# Reading an antibody interface on 6-carboxy-5,6,7,8-tetrahydropterin synthase

The target was a bacterial enzyme, 6-carboxy-5,6,7,8-tetrahydropterin synthase. The site consisted mainly of helices and adjoining loops, and the binder was an antibody Fv.

Target sequence: MEIYKDFSFDSAHFLPHVPEGHKCKNMHGHTYRLRVFVKGERHPHLGWIMDFKELKDIINPLIDQLDHKLINDIKGLENPTAENITVWIWDNIKPLLSNLSKIELYETPTTGVIYNGE

Starting design: VH: EVQLVESGGGLVKPGGSLRLSCAASGFTFKYYVSHWVRQTPEKRLEWVATIAPVDGGTYFPDSVKGRFTISRDNAKNSLYLQMNSLRAEDTAVYYCARQRLIYAGGRLHRIEVWGQGTTVTVSS VL: DIVMTQTPLSLSVTPGQPASISCKSSQRLQMAETNTHLNWYLQKPGQSPQLLIYYVDDRASGVPDRFSGSGSGTDFTLKISRVEAEDVGVYYCMQTLQYPYTFGGGTKVEIK

This is the structural model for those sequences.
Amino acid sequence: MEIYKDFSFDSAHFLPHVPEGHKCKNMHGHTYRLRVFVKGERHPHLGWIMDFKELKDIINPLIDQLDHKLINDIKGLENPTAENITVWIWDNIKPLLSNLSKIELYETPTTGVIYNGE
Amino acid sequence: EVQLVESGGGLVKPGGSLRLSCAASGFTFKYYVSHWVRQTPEKRLEWVATIAPVDGGTYFPDSVKGRFTISRDNAKNSLYLQMNSLRAEDTAVYYCARQRLIYAGGRLHRIEVWGQGTTVTVSS
Amino acid sequence: DIVMTQTPLSLSVTPGQPASISCKSSQRLQMAETNTHLNWYLQKPGQSPQLLIYYVDDRASGVPDRFSGSGSGTDFTLKISRVEAEDVGVYYCMQTLQYPYTFGGGTKVEIK
């Protein structure tokens, strides 16, 4: 059984390695949506896999590092493609939460990345 | 002031057991990834155990897997290493260590605070 | 397992002169184009290891700017621009990309 919690953040970025003239080479913003999945068994007494507040409390400090920021200024995100941002988010959560099973990062309502640690 | 203090080291015969303790102060231990790292008499550093703070997931290298157990008591702000079926090659100074977290203003994947160590000697 | 190889095994340095330590990993220490998980530690005589450098080139709090890290891919270097008496000890590189976390064999730095 998996549970999930959704998060959002508003950030600017530019993609330094795309060809000249590509619109993404210029600084622009997105409202990113992040879905974080945790896989586990229900607690025999409480009936949940974990408290959603606890999941929120772990992830919100990471969101605060991204929100209202130029992502390119973050070390390790100098080339902030949706794929690289997704891997960076995973890298910062997984040590805290061994049952983290998947994340999804949407750059727009119709485009996103799914990552499970591979 | 952030401190980690290890205890429980000593002399033990091969096949024996020891339990190491690490008392933490000056921070909320609950929110940190915690490690045991040992230093051999040859001065090699070896990672030996990790516990994730949120769900308590544990990790070990093959050299100690099945023999060592890591645990944490958040109420006592303490970390433990249970060592069973000890071998001569387990002789080392054992350090408890914490890993910096992103919401503490740092970057992940660095072990930044180490205790002073406790010595374990396994010999006949 | 990721093998970390340090050279040289020891250095004897005149005070005020530069020192350079090499660390090579058996594979790249990053996932995608994110942070490179290479760290440097100093163990002074009689002390526990202390963090000097993380993510290749970021100095830990309180570390003097005479310490600098560099490198990419699998080749990394720690430099001390002017060695001081307090820099004596054993230097270790470490990868924290994946379990098992692994260390280099150490480089002993002495004053001659």
């Amino acid at each position: 059984m998996e549970i999930y919690k959704d998060f959002s953040f508003d950030s600017a970025h530019f993609l330094p390695h795309v060809p000249e003239g590509h619109k993404c080479k210029n600084m622009h913003g997105h409202t990113y949506r992040l879905r974080v999945f945790v896989k586990g068994e229900r607690h025999p007494h409480l009936g949940w896999i974990m408290d959603f507040k606890e999941l929120k409390d772990i992830i919100n400090p990471l969101i605060d590092q991204l929100d209202h920021k130029l992502i390119n200024d973050i070390k390790g995100l100098e080339n902030p493609t949706a794929e690289n941002i997704t891997v960076w988010i995973w890298d910062n959560i997984k040590p805290l939460l061994s049952n983290l099973s998947k994340i999804e990062l949407y750059e727009t309502p119709t485009t996103g990345v799914i990552y499970n640690g591979e | 002031e952030v401190q980690l203090v290890e205890s429980g080291g000593g002399l033990v015969k091969p096949g024996g057991s020891l339990r190491l303790s690490c008392a933490a102060s000056g921070f909320t231990f609950k929110y940190y990834v915690s490690h045991w790292v040992r230093q051999t008499p040859e001065k090699r550093l070896e990672w030996v155990a990790t516990i994730a703070p949120v769900d308590g997931g544990t990790y070990f290298p093959d050299s100690v897997k099945g023999r060592f157990t890591i645990s944490r008591d958040n109420a006592k702000n303490s970390l433990y290493l249970q060592m069973n079926s000890l071998r001569a090659e387990d002789t080392a100074v054992y350090y408890c260590a914490r890993q910096r977290l992103i919401y503490a203003g740092g970057r992940l994947h660095r072990i930044e605070v180490w205790g002073q160590g406790t010595t374990v000697t396994v010999s006949s | 397992d990721i093998v970390m190889t340090q050279t040289p095994l020891s250095l004897s340095v005149t005070p005020g002169q530069p020192a350079s330590i090499s660390c090579k990993s058996s594979q790249r220490l990053q996932m995608a184009e994110t942070n490179t998980h290479l760290n440097w530690y100093l163990q002074k005589p009689g002390q526990s290891p202390q963090l000097l450098i993380y993510y290749v080139d970021d100095r830990a709090s309180g570390v003097p700017d005479r310490f600098s890290g560099s490198g990419s891919g699998t080749d990394f270097t720690l430099k001390i621009s002017r060695v001081e008496a307090e820099d004596v000890g054993v230097y270790y590189c470490m990868q924290t990309l994946q379990y098992p976390y692994t260390f280099g064999g150490g480089t002993k730095v002495e004053i001659k």

Residues are numbered sequentially along each chain, not by an antibody convention. At the start, the light chain faced target K75, N79, N84, V87, W88 and D91, while the heavy chain met target residues from I58 to Q65 and from D91 to N99. Every structure and binding effect here, however believable, was computed rather than measured. Each trial was built on and compared with the best design up to that point, the current lead.

## 1. Light D58A

Light D58A, in CDR-L2, was predicted to diminish binding and was dropped. The aspartate had formed a salt bridge with target K75. Alanine only grazed that lysine, and the hydrogen bond from the light Y55 backbone to it also disappeared. The negative charge probably helped hold the flexible lysine among its partners.

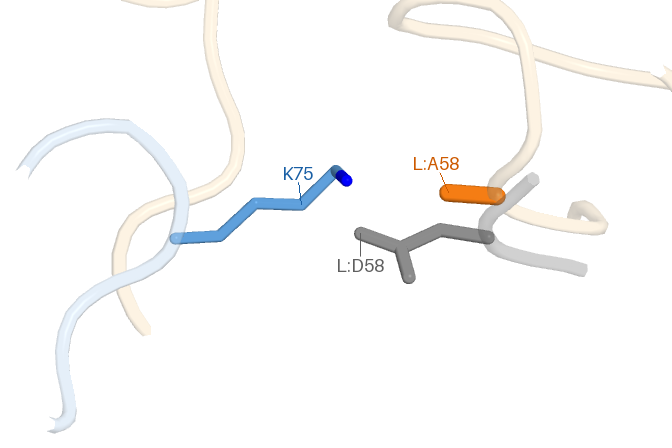
Light D58A beside target K75, with the old side chain in gray, the new one in orange and the target in blue. The close-ups each come from a single predicted structure, whose polar contacts are dashed; a bond that most other predictions lack is treated as absent in the text.

## 2. Heavy P53Y and light T34N

Heavy P53Y in CDR-H2 and light T34N in CDR-L1 together had a strongly negative predicted effect, and neither was kept. The proline had rested against target L96, and the threonine against target V87 and W88. The mutant could not be placed reliably, so its contacts were unknown. A bulky tyrosine or the loss of threonine's methyl group might have spoiled the fit.

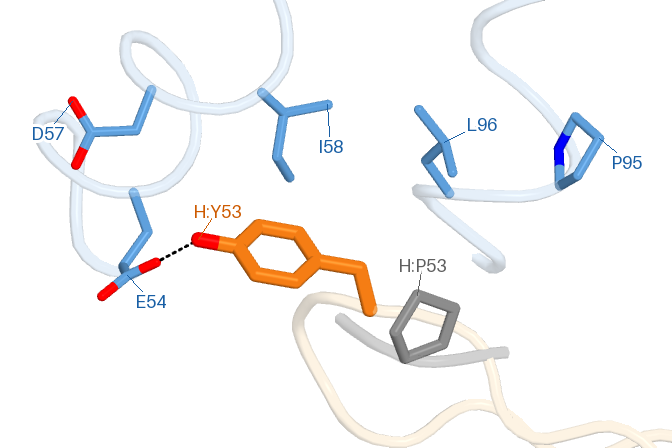
Heavy P53Y with target E54, D57, I58, P95 and L96.

## 3. Light A32L

With light A32L, in CDR-L1, predicted affinity increased, and this variant became the current lead. Alanine had reached only target V87, whereas leucine also lay against target E83 and N84. Heavy V54 gained a contact with target E54 as well. The longer nonpolar side chain probably covered helix surface that alanine had left open.

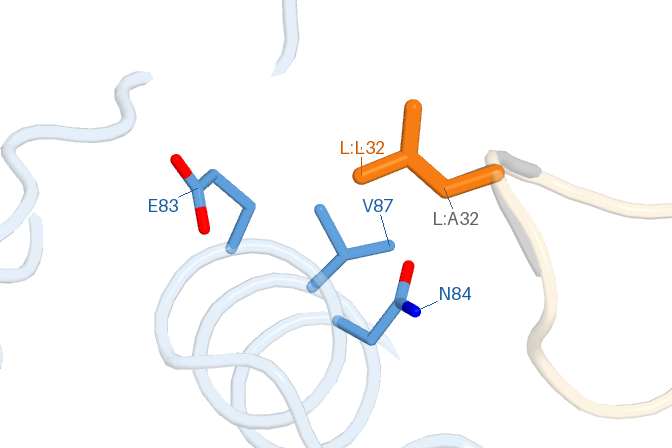
Light A32L with target E83, N84 and V87.

## 4. Light E33N

Light E33N, at the next position, was expected to hurt badly and was discarded. Glutamate had hydrogen-bonded to target N79 and N84, but the shorter, neutral asparagine merely brushed target G76 and N84. Light L32 also lost touch with target E83 and N84. A carboxylate is a good acceptor for amide hydrogen bonds, and this one may have steadied the surrounding loop.

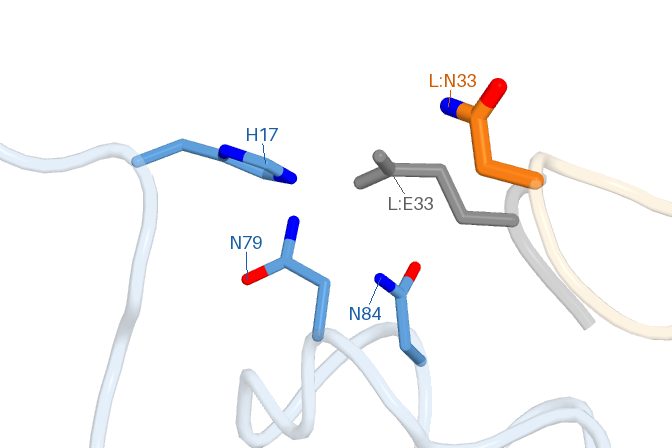
Light E33N with target H17, N79 and N84.

## 5. Light N35E

Light N35E, also in CDR-L1, was predicted to be damaging, so the current lead stood. Asparagine had hydrogen-bonded to target W88 and the backbone of target K75. Glutamate sat against target K75 and G76 without those bonds or a salt bridge, and heavy R107 came close to the like-charged lysine. Unlike an amide, a carboxylate cannot donate a hydrogen bond, which may explain the loss.

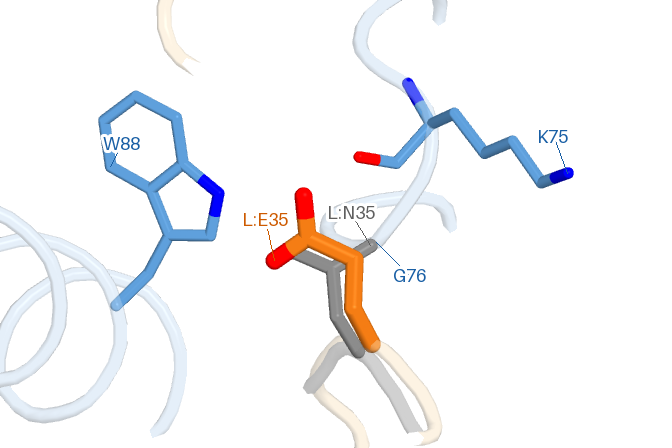
Light N35E with target K75, G76 and W88.

## 6. Heavy Y103F and heavy R107Q

The CDR-H3 pair heavy Y103F and R107Q was predicted to boost binding, and both mutations were carried forward. Tyrosine had leaned on target Q65, while phenylalanine, lacking the hydroxyl, met target P61. Arginine had made no lasting contact, and glutamine lightly touched target K75 and N92. A more nonpolar ring or less positive charge near the lysine could have helped, but neither mutation was tested alone.

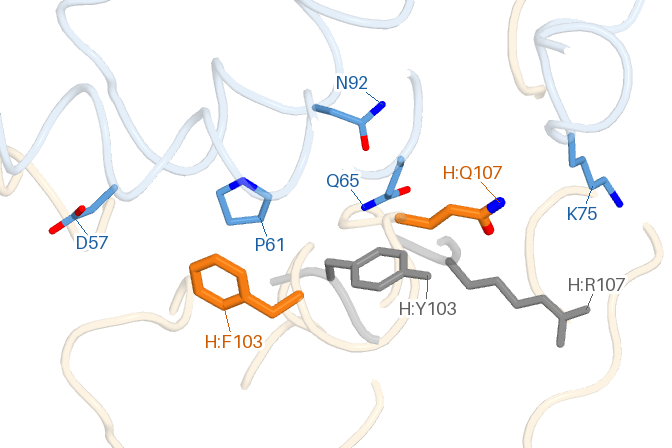
Heavy Y103F and R107Q with target D57, P61, Q65, K75 and N92.

## 7. Heavy L108T and light L32G

Combining heavy L108T in CDR-H3 with light L32G sharply decreased predicted affinity, and the pair was dropped. Heavy L108 had covered target N92, P95 and L96, of which threonine kept only P95. Glycine gave up the light L32 contacts with target E83, N84 and V87, and nearby light N35 lost its bond to target W88. Reduced nonpolar contact and a looser CDR-L1 were both plausible causes.

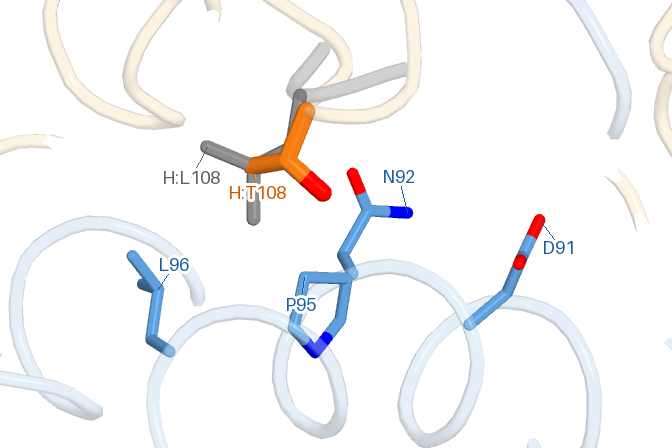
Heavy L108T with target D91, N92, P95 and L96.

## 8. Heavy D55N and light E33N

Heavy D55N in CDR-H2, paired with light E33N, was predicted to be severely damaging and was set aside. The aspartate had hydrogen-bonded to the backbone and side chains of target S98 and N99, and the glutamate to target N79 and N84. No trustworthy arrangement of the new complex emerged. Because light E33N alone had already caused a large predicted loss, this trial said little about heavy D55N.

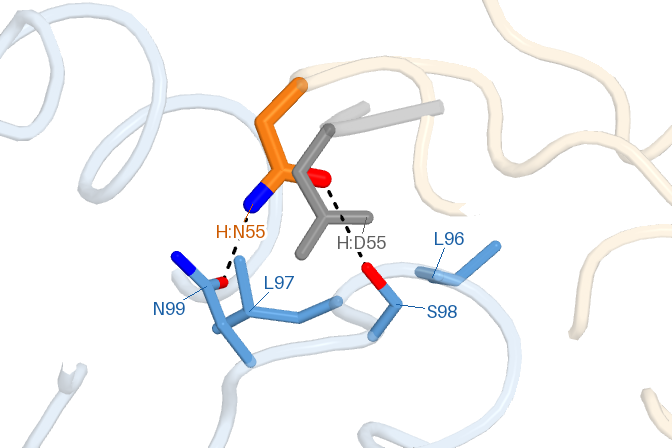
Heavy D55N with target L96, L97, S98 and N99.

## 9. Heavy L108V and light E33Y

For heavy L108V with light E33Y, the predicted effect was strongly negative, leaving the current lead in place. Valine retained target N92 and P95 but no longer reached target L96. Tyrosine lay against target N84 without the glutamate's hydrogen bonds to it or to target N79. Losing those bonds echoed trial 4, although the valine may have shared the blame.

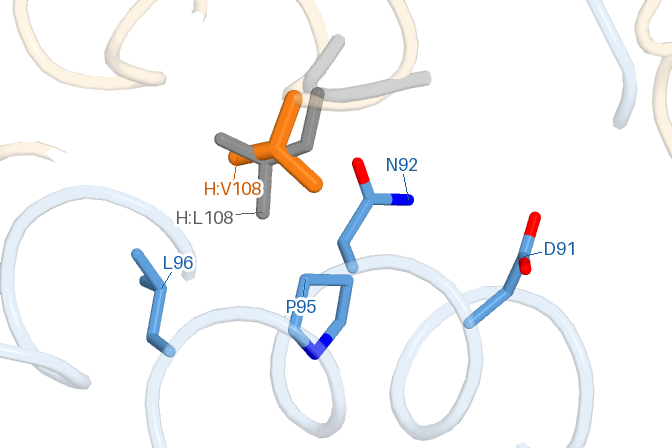
Heavy L108V with target D91, N92, P95 and L96.

## 10. Light E33N

Light E33N, now tried alone on the lead from trial 6, was again predicted to diminish binding greatly and was rejected. Faint contact with target G76 and N84 replaced the glutamate's hydrogen bonds. Light L32 slipped from target E83 and N84 toward target Y115, and light N35 lost its bond to target W88. The altered CDR-H3 apparently did not relieve the dependence on this glutamate.

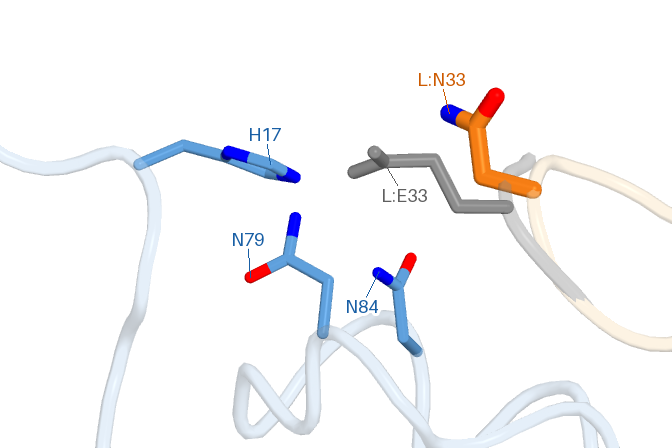
Light E33N with target H17, N79 and N84.

## 11. Heavy Q107Y

Heavy Q107Y was predicted to be tolerated, with no clear gain, so glutamine stayed. It had only skimmed target K75 and N92, and tyrosine found no stable partner. With so little contact to lose, this CDR-H3 position seemed able to accept quite different neutral side chains.

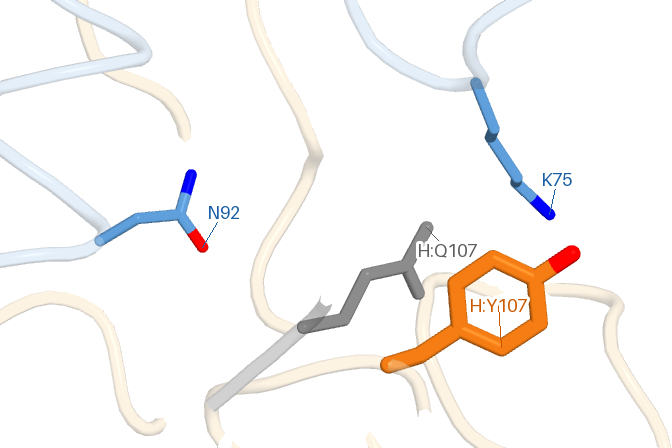
Heavy Q107Y with target K75 and N92.

## 12. Heavy G106N

Heavy G106N, also in CDR-H3, left predicted affinity essentially unchanged and was not adopted. Glycine had made no consistent contact, and asparagine just reached target Q65. The loop appeared to have room for a side chain here, though this one added little to the interface.

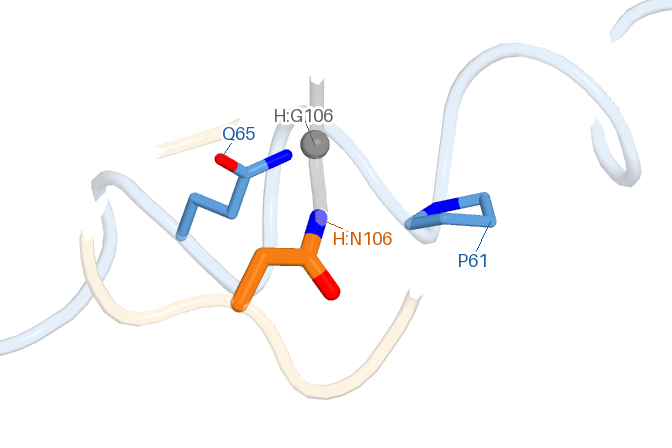
Heavy G106N with target P61 and Q65, the old binder overlaid on the new pose.

## 13. Heavy F29Y

Heavy F29Y, in CDR-H1, was expected to help and joined the current lead. Neither phenylalanine nor tyrosine held a contact with the target, so direct interactions did not explain the result. Nearby heavy Y31, however, newly settled against target I58. The added hydroxyl may have acted indirectly by adjusting the loop.

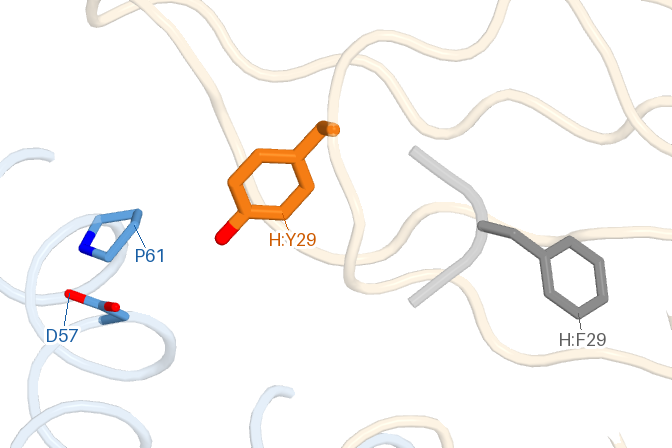
Heavy F29Y with target D57 and P61, the old binder overlaid on the new pose.

## 14. Heavy D55A

Predicted affinity decreased with heavy D55A, and the aspartate was retained. Alanine still touched target N99 but could not reproduce the carboxylate's hydrogen bonds to target S98 and N99. Heavy V54 lost its packing against target L96, and heavy Y59 parted from target S98. New bonding from the heavy V54 backbone to that serine apparently failed to compensate.

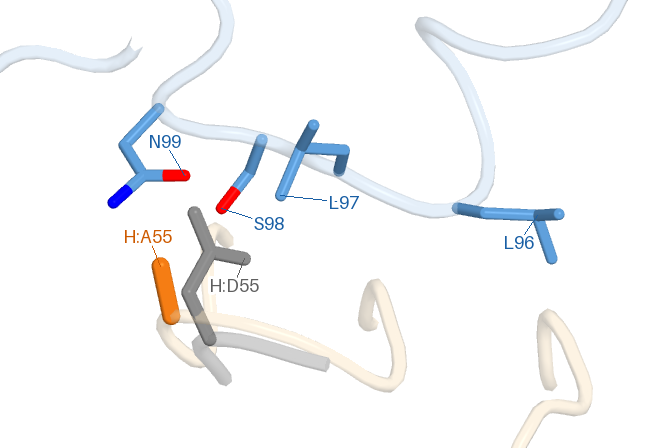
Heavy D55A with target L96, L97, S98 and N99.

## The best design

The best design came from trial 13 and carried light A32L with heavy F29Y, Y103F and R107Q. Its predicted binding was far better than that of the start.

Final design: VH: EVQLVESGGGLVKPGGSLRLSCAASGFTYKYYVSHWVRQTPEKRLEWVATIAPVDGGTYFPDSVKGRFTISRDNAKNSLYLQMNSLRAEDTAVYYCARQRLIFAGGQLHRIEVWGQGTTVTVSS VL: DIVMTQTPLSLSVTPGQPASISCKSSQRLQMLETNTHLNWYLQKPGQSPQLLIYYVDDRASGVPDRFSGSGSGTDFTLKISRVEAEDVGVYYCMQTLQYPYTFGGGTKVEIK

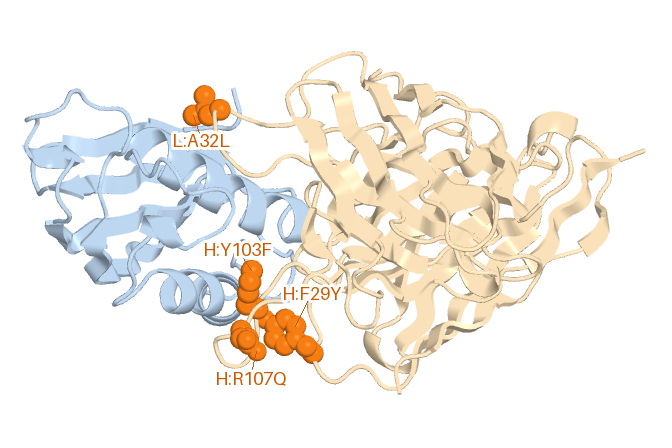
The whole final complex, with the target in pale blue, the binder in pale orange and side chains that differ from the start as orange spheres.

## What this target wants from a binder

On the light chain, the predictions favored glutamate at 33 to hydrogen-bond with target N79 and N84, leucine at 32 to cover the helix around target V87, and a neutral amide at 35 for target W88 and the K75 backbone. They also favored an acidic side chain at light 58, paired with that lysine's charge.

On the heavy chain, they favored aspartate at 55 against target S98 and N99, tyrosine at 29 despite its lack of direct contact, and F103 together with Q107. Nonpolar heavy P53 and V54 sat against target L96, although neither was tested alone. Heavy 106 and 107 offered some latitude.

The predictions argued most consistently against replacing light E33. They also disfavored trimming light D58 or heavy D55 to alanine, placing glutamate at light 35, shrinking light L32 and heavy L108 together, and combining heavy P53Y with light T34N. Overall, they favored preserving the polar anchors while extending nonpolar contact beside them.